Scientist: What surface of the target does this nanobody cover?

Colleague: It lies across strands, a neighbouring helix and a loop of an EsaB/YukD family protein from an unclassified Bacillota bacterium. All structures and binding effects here come from prediction, not from laboratory measurement.

Scientist: The target sequence is: MNSEKILIEINVAGVNRSFDCIVPRTLPARLLCRGFLELVEQSMGIPFGSYRQALLMSERTGRILSPEQTLDDADIDSGDTLYLV

The starting nanobody, numbered sequentially rather than by an antibody scheme, is: QVQLQESGGGLVQAGGSLRLSCAASGTIDSRNAMGWYRQAPGKEREFVAAITSSGTTAYADSVKGRFTISRDNAKNTVYLQMNSLKPEDTAVYYCAVLIPLNNGFLYERYWGQGTQVTVSS

Folding the sequences together gives this model.
Amino acid sequence: MNSEKILIEINVAGVNRSFDCIVPRTLPARLLCRGFLELVEQSMGIPFGSYRQALLMSERTGRILSPEQTLDDADIDSGDTLYLV
Amino acid sequence: QVQLQESGGGLVQAGGSLRLSCAASGTIDSRNAMGWYRQAPGKEREFVAAITSSGTTAYADSVKGRFTISRDNAKNTVYLQMNSLKPEDTAVYYCAVLIPLNNGFLYERYWGQGTQVTVSS
Repeated sequence: MNSEKILIEINVAGVNRSFDCIVPRTLPARLLCRGFLELVEQSMGIPFGSYRQALLMSERTGRILSPEQTLDDADIDSGDTLYLV
Repeated sequence: QVQLQESGGGLVQAGGSLRLSCAASGTIDSRNAMGWYRQAPGKEREFVAAITSSGTTAYADSVKGRFTISRDNAKNTVYLQMNSLKPEDTAVYYCAVLIPLNNGFLYERYWGQGTQVTVSS
């Protein structure tokens, strides 16, 4: 089991704003997305439900991450950017 | 306000080593992370390495095994030891400080002015 952490950037396309995350490479995409949506709701006043079906897309590959995929499963590494779509 | 002061750049032969330093000052959350990015001519700025205040590190694949990031929390200073340098490592190296947001999970990034590293053969 690999618990190494990676640093990734998340861009919230709707508001053109980016944040960095330092997270385990074993983190499932749905948990990363949920943690990020909580921040967006707090910071921007957008109700959490507006993003209930939000997904993460890799900038490098153009692929949408399945909610159950870990970052490692999706071949995400430090320095990559994900779009919240 | 955060102010970053970088040093240690220069010219070095391939296979050589350099050590970069960057001191952060100003209003800084103690739970910050610090790191290094680089930008070669005609390319986008790319991540190199980062380290949290607790010592957790992250590296780009291209530098793993050759570069080592470390920090001195008391001085809010980050170091990048660059060994086995290659011409491909030539770039302006930028220090960054990552300031945590409320949830401690996400960070906002602030940039230094950069220091030139040139690796010749």

Each design builds on the best so far, the incumbent. Verdict on Y107Q?

Colleague: Strongly detrimental, by prediction. In CDR3, Tyr107 packs against the target's Asp20 and Ile22 and forms a backbone hydrogen bond with Asp20. With glutamine, no reliable binding arrangement emerges. Glutamine could make the same backbone bond, so the aromatic ring probably matters.

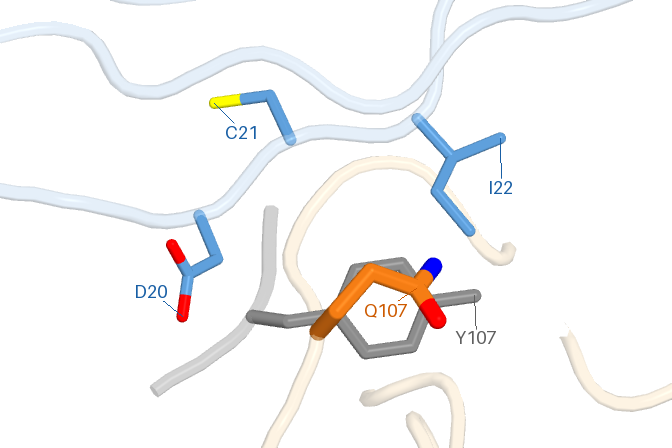
Y107Q near target Asp20, Cys21 and Ile22, with the old side chain gray, the new one orange and target residues blue. Only one of the repeated predictions is pictured each time, with dashes for its possible hydrogen bonds; some don't hold up in repeat predictions, and the text doesn't count them.

Scientist: How would binding shift with L98V?

Colleague: It would likely weaken greatly. Leu98, in CDR3, rests against the target's Asp20, while the valine design cannot be placed with confidence. Valine is shorter and branches next to the backbone, and either feature might spoil the fit.

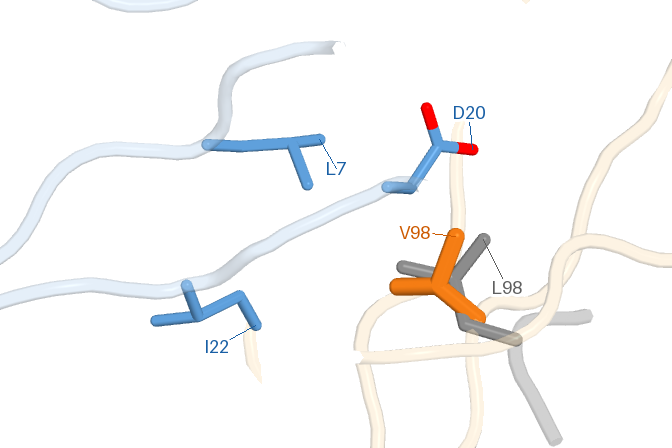
L98V with target Leu7, Asp20 and Ile22.

Scientist: Briefly, what is the expected effect of Y107E?

Colleague: It is expected to diminish binding sharply. The ring that covers the target's Asp20 and Ile22 is gone, and the complex is again uncertain. A negative charge near Asp20 may hurt, but neutral glutamine fares badly too, so the missing ring is the simpler explanation.

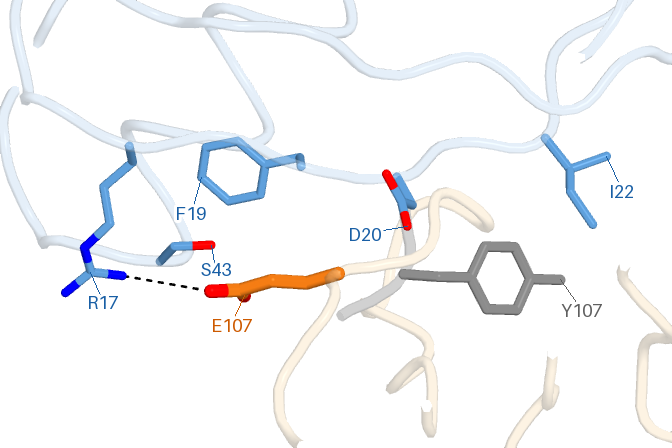
Y107E with target residues including Phe19, Asp20 and Ile22.

Scientist: Verdict on A33Y/T57I?

Colleague: Predicted to be detrimental. Ala33 in CDR1 grazes the target's Ile22, and Thr57 in CDR2 grazes its Lys5. The replacements leave no dependable model of the complex. Tyrosine may crowd the space alanine occupies, but I cannot separate its effect from the isoleucine's.

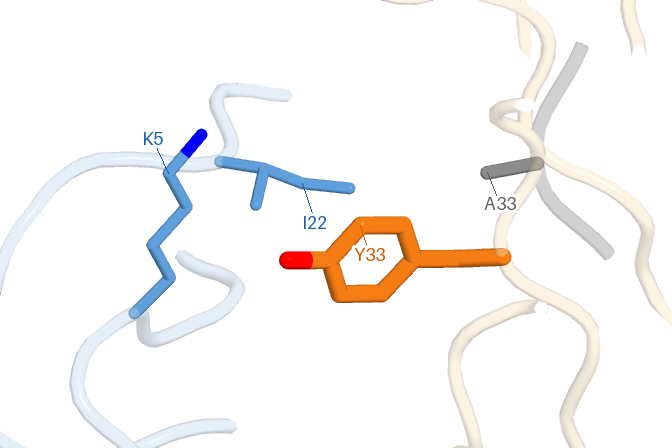
A33Y with target Lys5 and Ile22.

Scientist: How would binding respond to Y59N?

Colleague: It would probably not shift. This CDR2 position trades a faint touch on the target's Ser78 for one on Met1, suggesting a peripheral role. Binder Thr56 and Leu98 gain packing on Asn2 and Leu7, respectively, without a clear benefit. The starting design remains the incumbent.

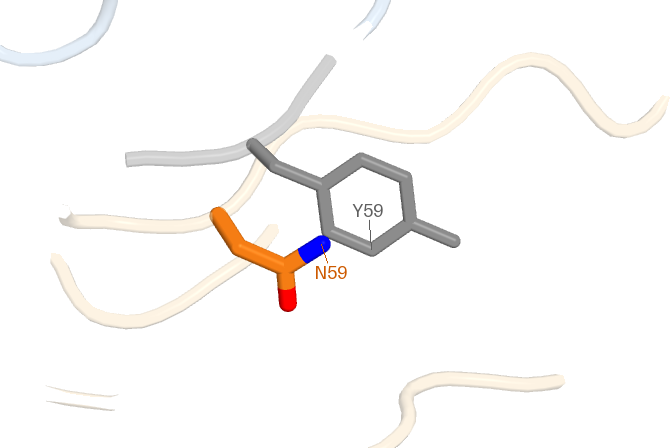
Y59N, with no target residue close enough to be drawn.

Scientist: What should I expect from N103H/R109N?

Colleague: Much weaker predicted binding. Both are in CDR3: Asn103 only brushes the target's Gly35 and Leu39, whereas Arg109 forms salt bridges with Glu9 and Asp20. The new design has no convincing placement. Losing a positive charge beside two acids is a plausible cause, though the histidine could contribute.

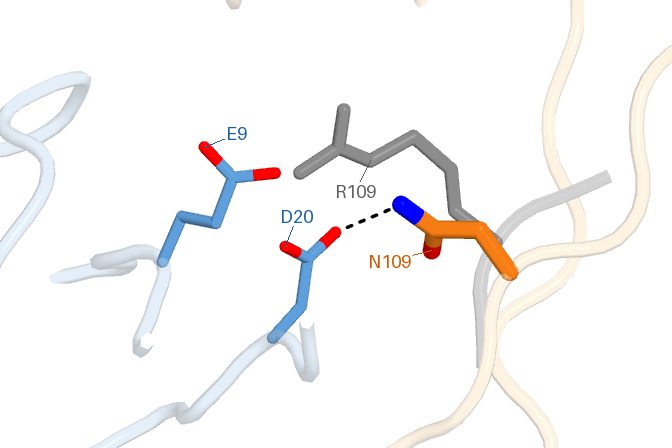
R109N with target Glu9 and Asp20.

Scientist: Verdict on N103P/L106V?

Colleague: Highly beneficial in the prediction, and this becomes the incumbent. Pro103 packs on the target's helical Gly35, which asparagine hardly reaches. Leu106 contacts the target's Cys21, Phe36 and Leu39, while Val106 settles against Phe19 and Phe36. Binder Tyr37 gains a hydrogen bond to Asp20, and Phe105 gains a backbone bond to Ile22 while losing its packing on Gly35. Proline may stiffen CDR3 and valine may seat it better, but neither can be credited alone.

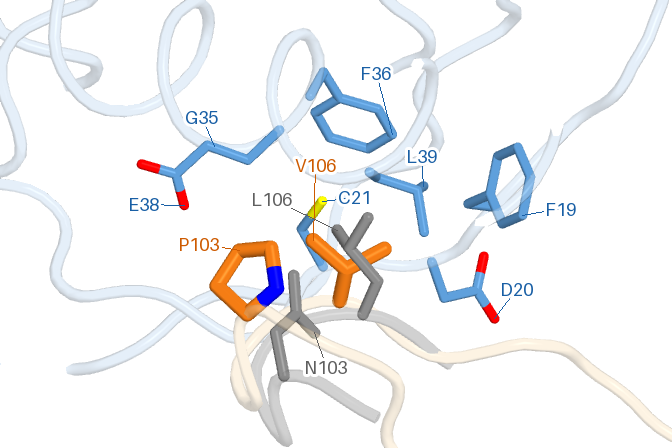
N103P/L106V with target residues including Phe19, Cys21, Gly35, Phe36 and Leu39.

Scientist: How would binding shift if that incumbent took on T56L/Y59F?

Colleague: It would likely weaken. In CDR2, leucine packs on the target's Lys5 as threonine does, and phenylalanine skims Ser78 as tyrosine does. Binder Leu98 gains contact with Asp20, but Thr52 loses Ile22 and Ala58 loses Ile6. CDR2 may sit less snugly, though which replacement is responsible is unclear.

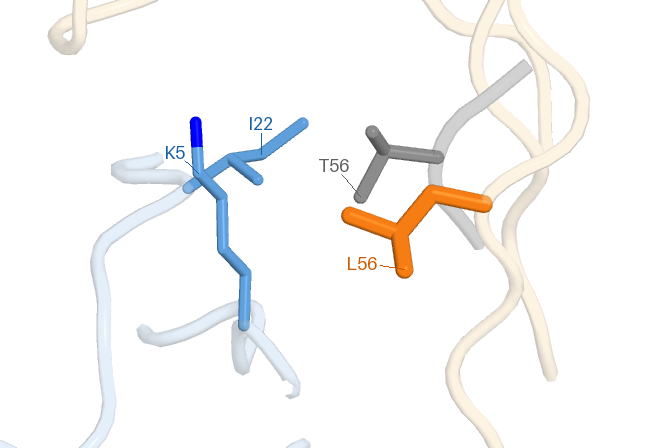
T56L with target Lys5 and Ile22.

Scientist: In short, what is the expected effect of N102G?

Colleague: It is expected to enhance binding, and it is carried forward. Asn102, in CDR3, hydrogen-bonds to the target's Gln42, while glycine merely grazes Ser43. The binder also loses the Tyr37 bond to Asp20 and the packing of Thr56 on Lys5 and Ala58 on Ile6. In return, Leu98 packs on Leu7 and Asp20, and Leu101 on Ser43. Glycine's backbone freedom may let those leucines settle, outweighing the lost contacts.

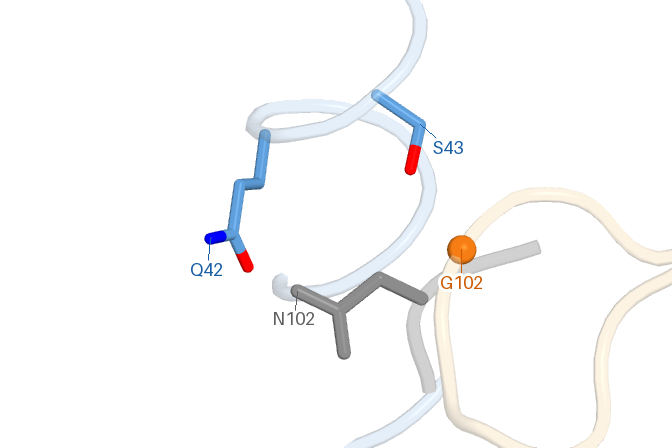
N102G with target Gln42 and Ser43.

Scientist: Verdict on L101N?

Colleague: Severely detrimental, as modelled. Leu101 in CDR3 nestles among the target's Phe19, Val40, Ser43 and Met44, with a backbone hydrogen bond to Ser43. Asparagine holds no lasting contact. Binder Leu98 and Tyr107 also lose packing on Asp20, and Phe105 on Leu39. A polar amide seems ill suited to this largely nonpolar patch.

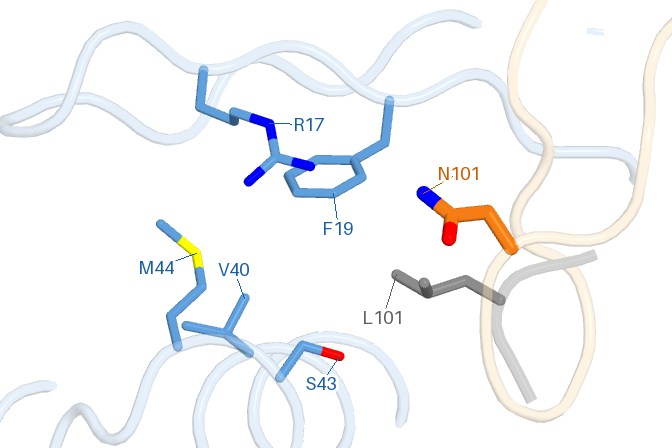
L101N with target residues including Phe19, Val40, Ser43 and Met44.

Scientist: And how would binding shift with L101R?

Colleague: It would likely weaken greatly. Arginine gives up the leucine's contacts and only brushes the target's Leu39. Binder Tyr37, Thr56 and Ala58 recover their earlier contacts, but Leu98 loses Leu7, and Phe105 loses Phe36 and Leu39. Together with asparagine, this suggests that a hydrophobic side chain here anchors the surrounding loop.

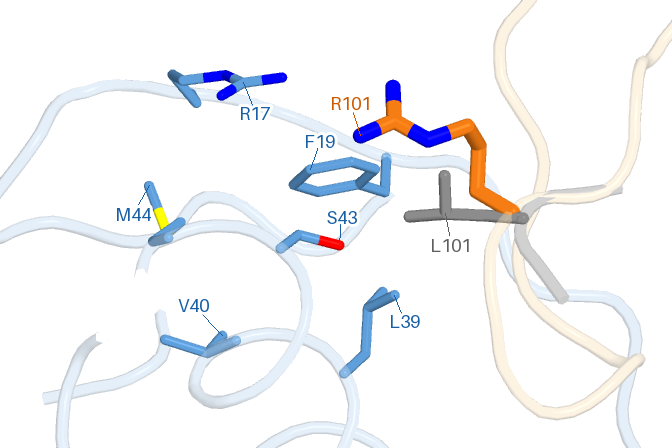
L101R with target residues including Phe19, Leu39, Val40 and Met44.

Scientist: What is the expected effect of G104K/E108L?

Colleague: Essentially none on predicted binding, so the incumbent stays. In CDR3, Lys104 packs on the target's Leu39, which glycine scarcely touches. Leu108 packs on Phe19, whereas the incumbent's Glu108 only skims Phe19 and Met44. Either the added packing is worth little or the replacements offset each other.

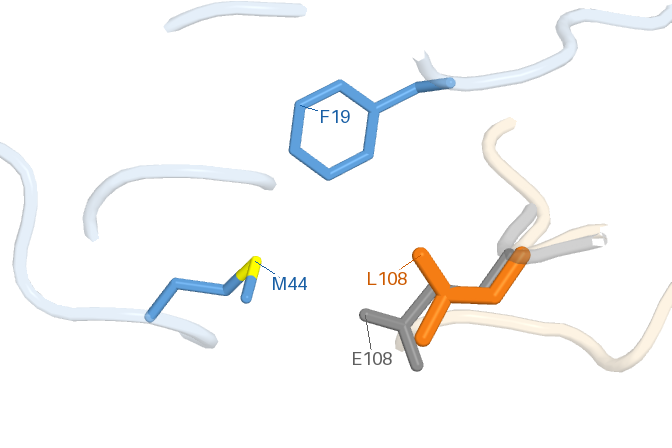
E108L with target Phe19 and Met44.

Scientist: Verdict on L98I?

Colleague: Strongly detrimental, by prediction. Isoleucine packs on the target's Leu7 and Asp20 just as leucine does, and only the binder's Leu101 loses packing, on Ser43. The contacts hardly explain so large a drop. Isoleucine and valine both branch next to the backbone, so that shape may be the problem.

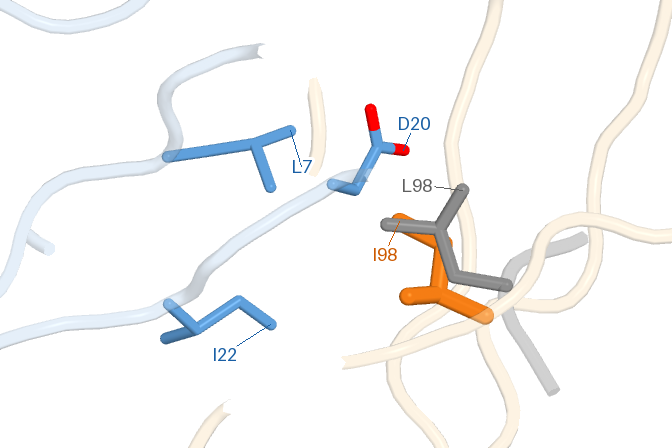
L98I with target Leu7, Asp20 and Ile22.

Scientist: How would binding shift with A58P/F105P?

Colleague: It would probably not shift, and neither replacement is kept. In CDR2, proline grazes the target's Ser78 as Ala58 does. In CDR3, Phe105 spreads over the target's Cys21, Val23, Leu32, Gly35, Phe36 and Leu39, while proline retains only the Val23 packing and the backbone bond to Ile22. The contacts do not explain why that loss costs so little. Perhaps the backbone bond matters more than the ring, or proline's rigidity compensates.

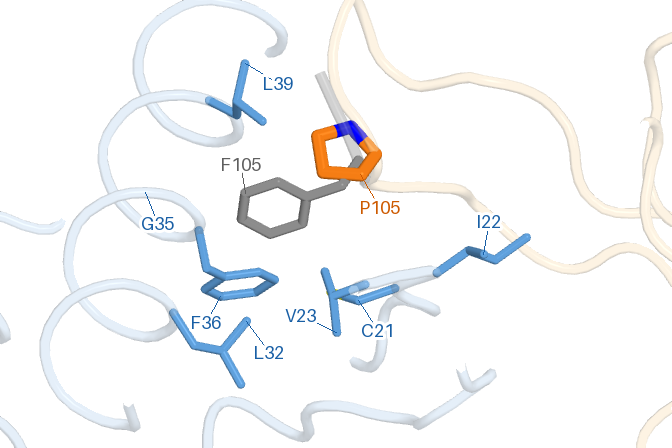
F105P with target residues including Ile22, Val23, Leu32, Phe36 and Leu39.

Scientist: What should I expect from A58F?

Colleague: It is expected to enhance binding, giving a new incumbent. Where alanine just touches the target's Ser78, phenylalanine packs on Lys5, Ile6, Leu7 and Ile22. The ring probably helps by covering nonpolar strand surface that a methyl group cannot span.

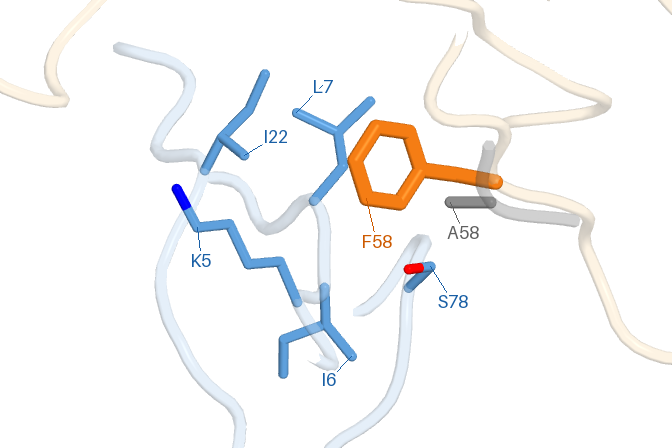
A58F with target Lys5, Ile6, Leu7, Ile22 and Ser78.

Scientist: Verdict on V106N?

Colleague: Predicted to be very detrimental. Val106 packs on the target's Phe19, Phe36 and Leu39. Asparagine keeps the latter two but loses Phe19, and binder Leu101 comes away from Val40, Ser43 and Met44. Although similar in size to valine, a polar side chain appears to unsettle this hydrophobic cluster.

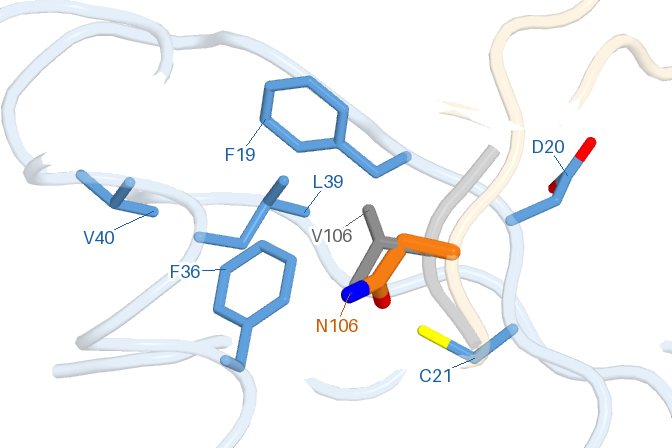
V106N with target residues including Phe19, Phe36, Leu39 and Val40.

Scientist: Which design is best overall?

Colleague: The one carrying A58F/N102G/N103P/L106V. It is predicted to bind far better than the start, with a confidently modelled interface. Its sequence is: QVQLQESGGGLVQAGGSLRLSCAASGTIDSRNAMGWYRQAPGKEREFVAAITSSGTTFYADSVKGRFTISRDNAKNTVYLQMNSLKPEDTAVYYCAVLIPLGPGFVYERYWGQGTQVTVSS

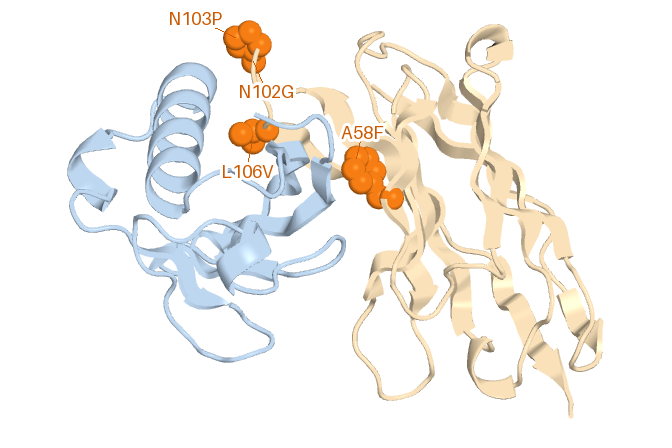
The whole final complex, with the target pale blue, the binder pale orange and side chains that differ from the start as orange spheres.

Scientist: So what does this target want from a binder?

Colleague: The predictions favor a CDR3 that lays hydrophobic side chains between the target's strand and helix: Leu101 against Phe19, Val40 and Met44, and Val106 against Phe19, Phe36 and Leu39. They also favor Gly102, and Pro103 as paired with Val106. Along the strand, binder positions 105 and 107 make backbone bonds to Ile22 and Asp20. The ring of Tyr107 and the shape of Leu98 both appear important, while the ring of Phe105 may be dispensable.

Around that core, they favor an aromatic residue at binder position 58, covering the target's Leu7 and Ile22, with framework Phe47 on Leu7, Ser78 and Gly79. Binder Arg109 pairs with Glu9 and Asp20, and Glu108 with Arg17, though neither is tested alone and position 108 seems more tolerant. The predictions argue against polar or charged replacements at 101 and 107, a polar one at 106, and valine or isoleucine at 98.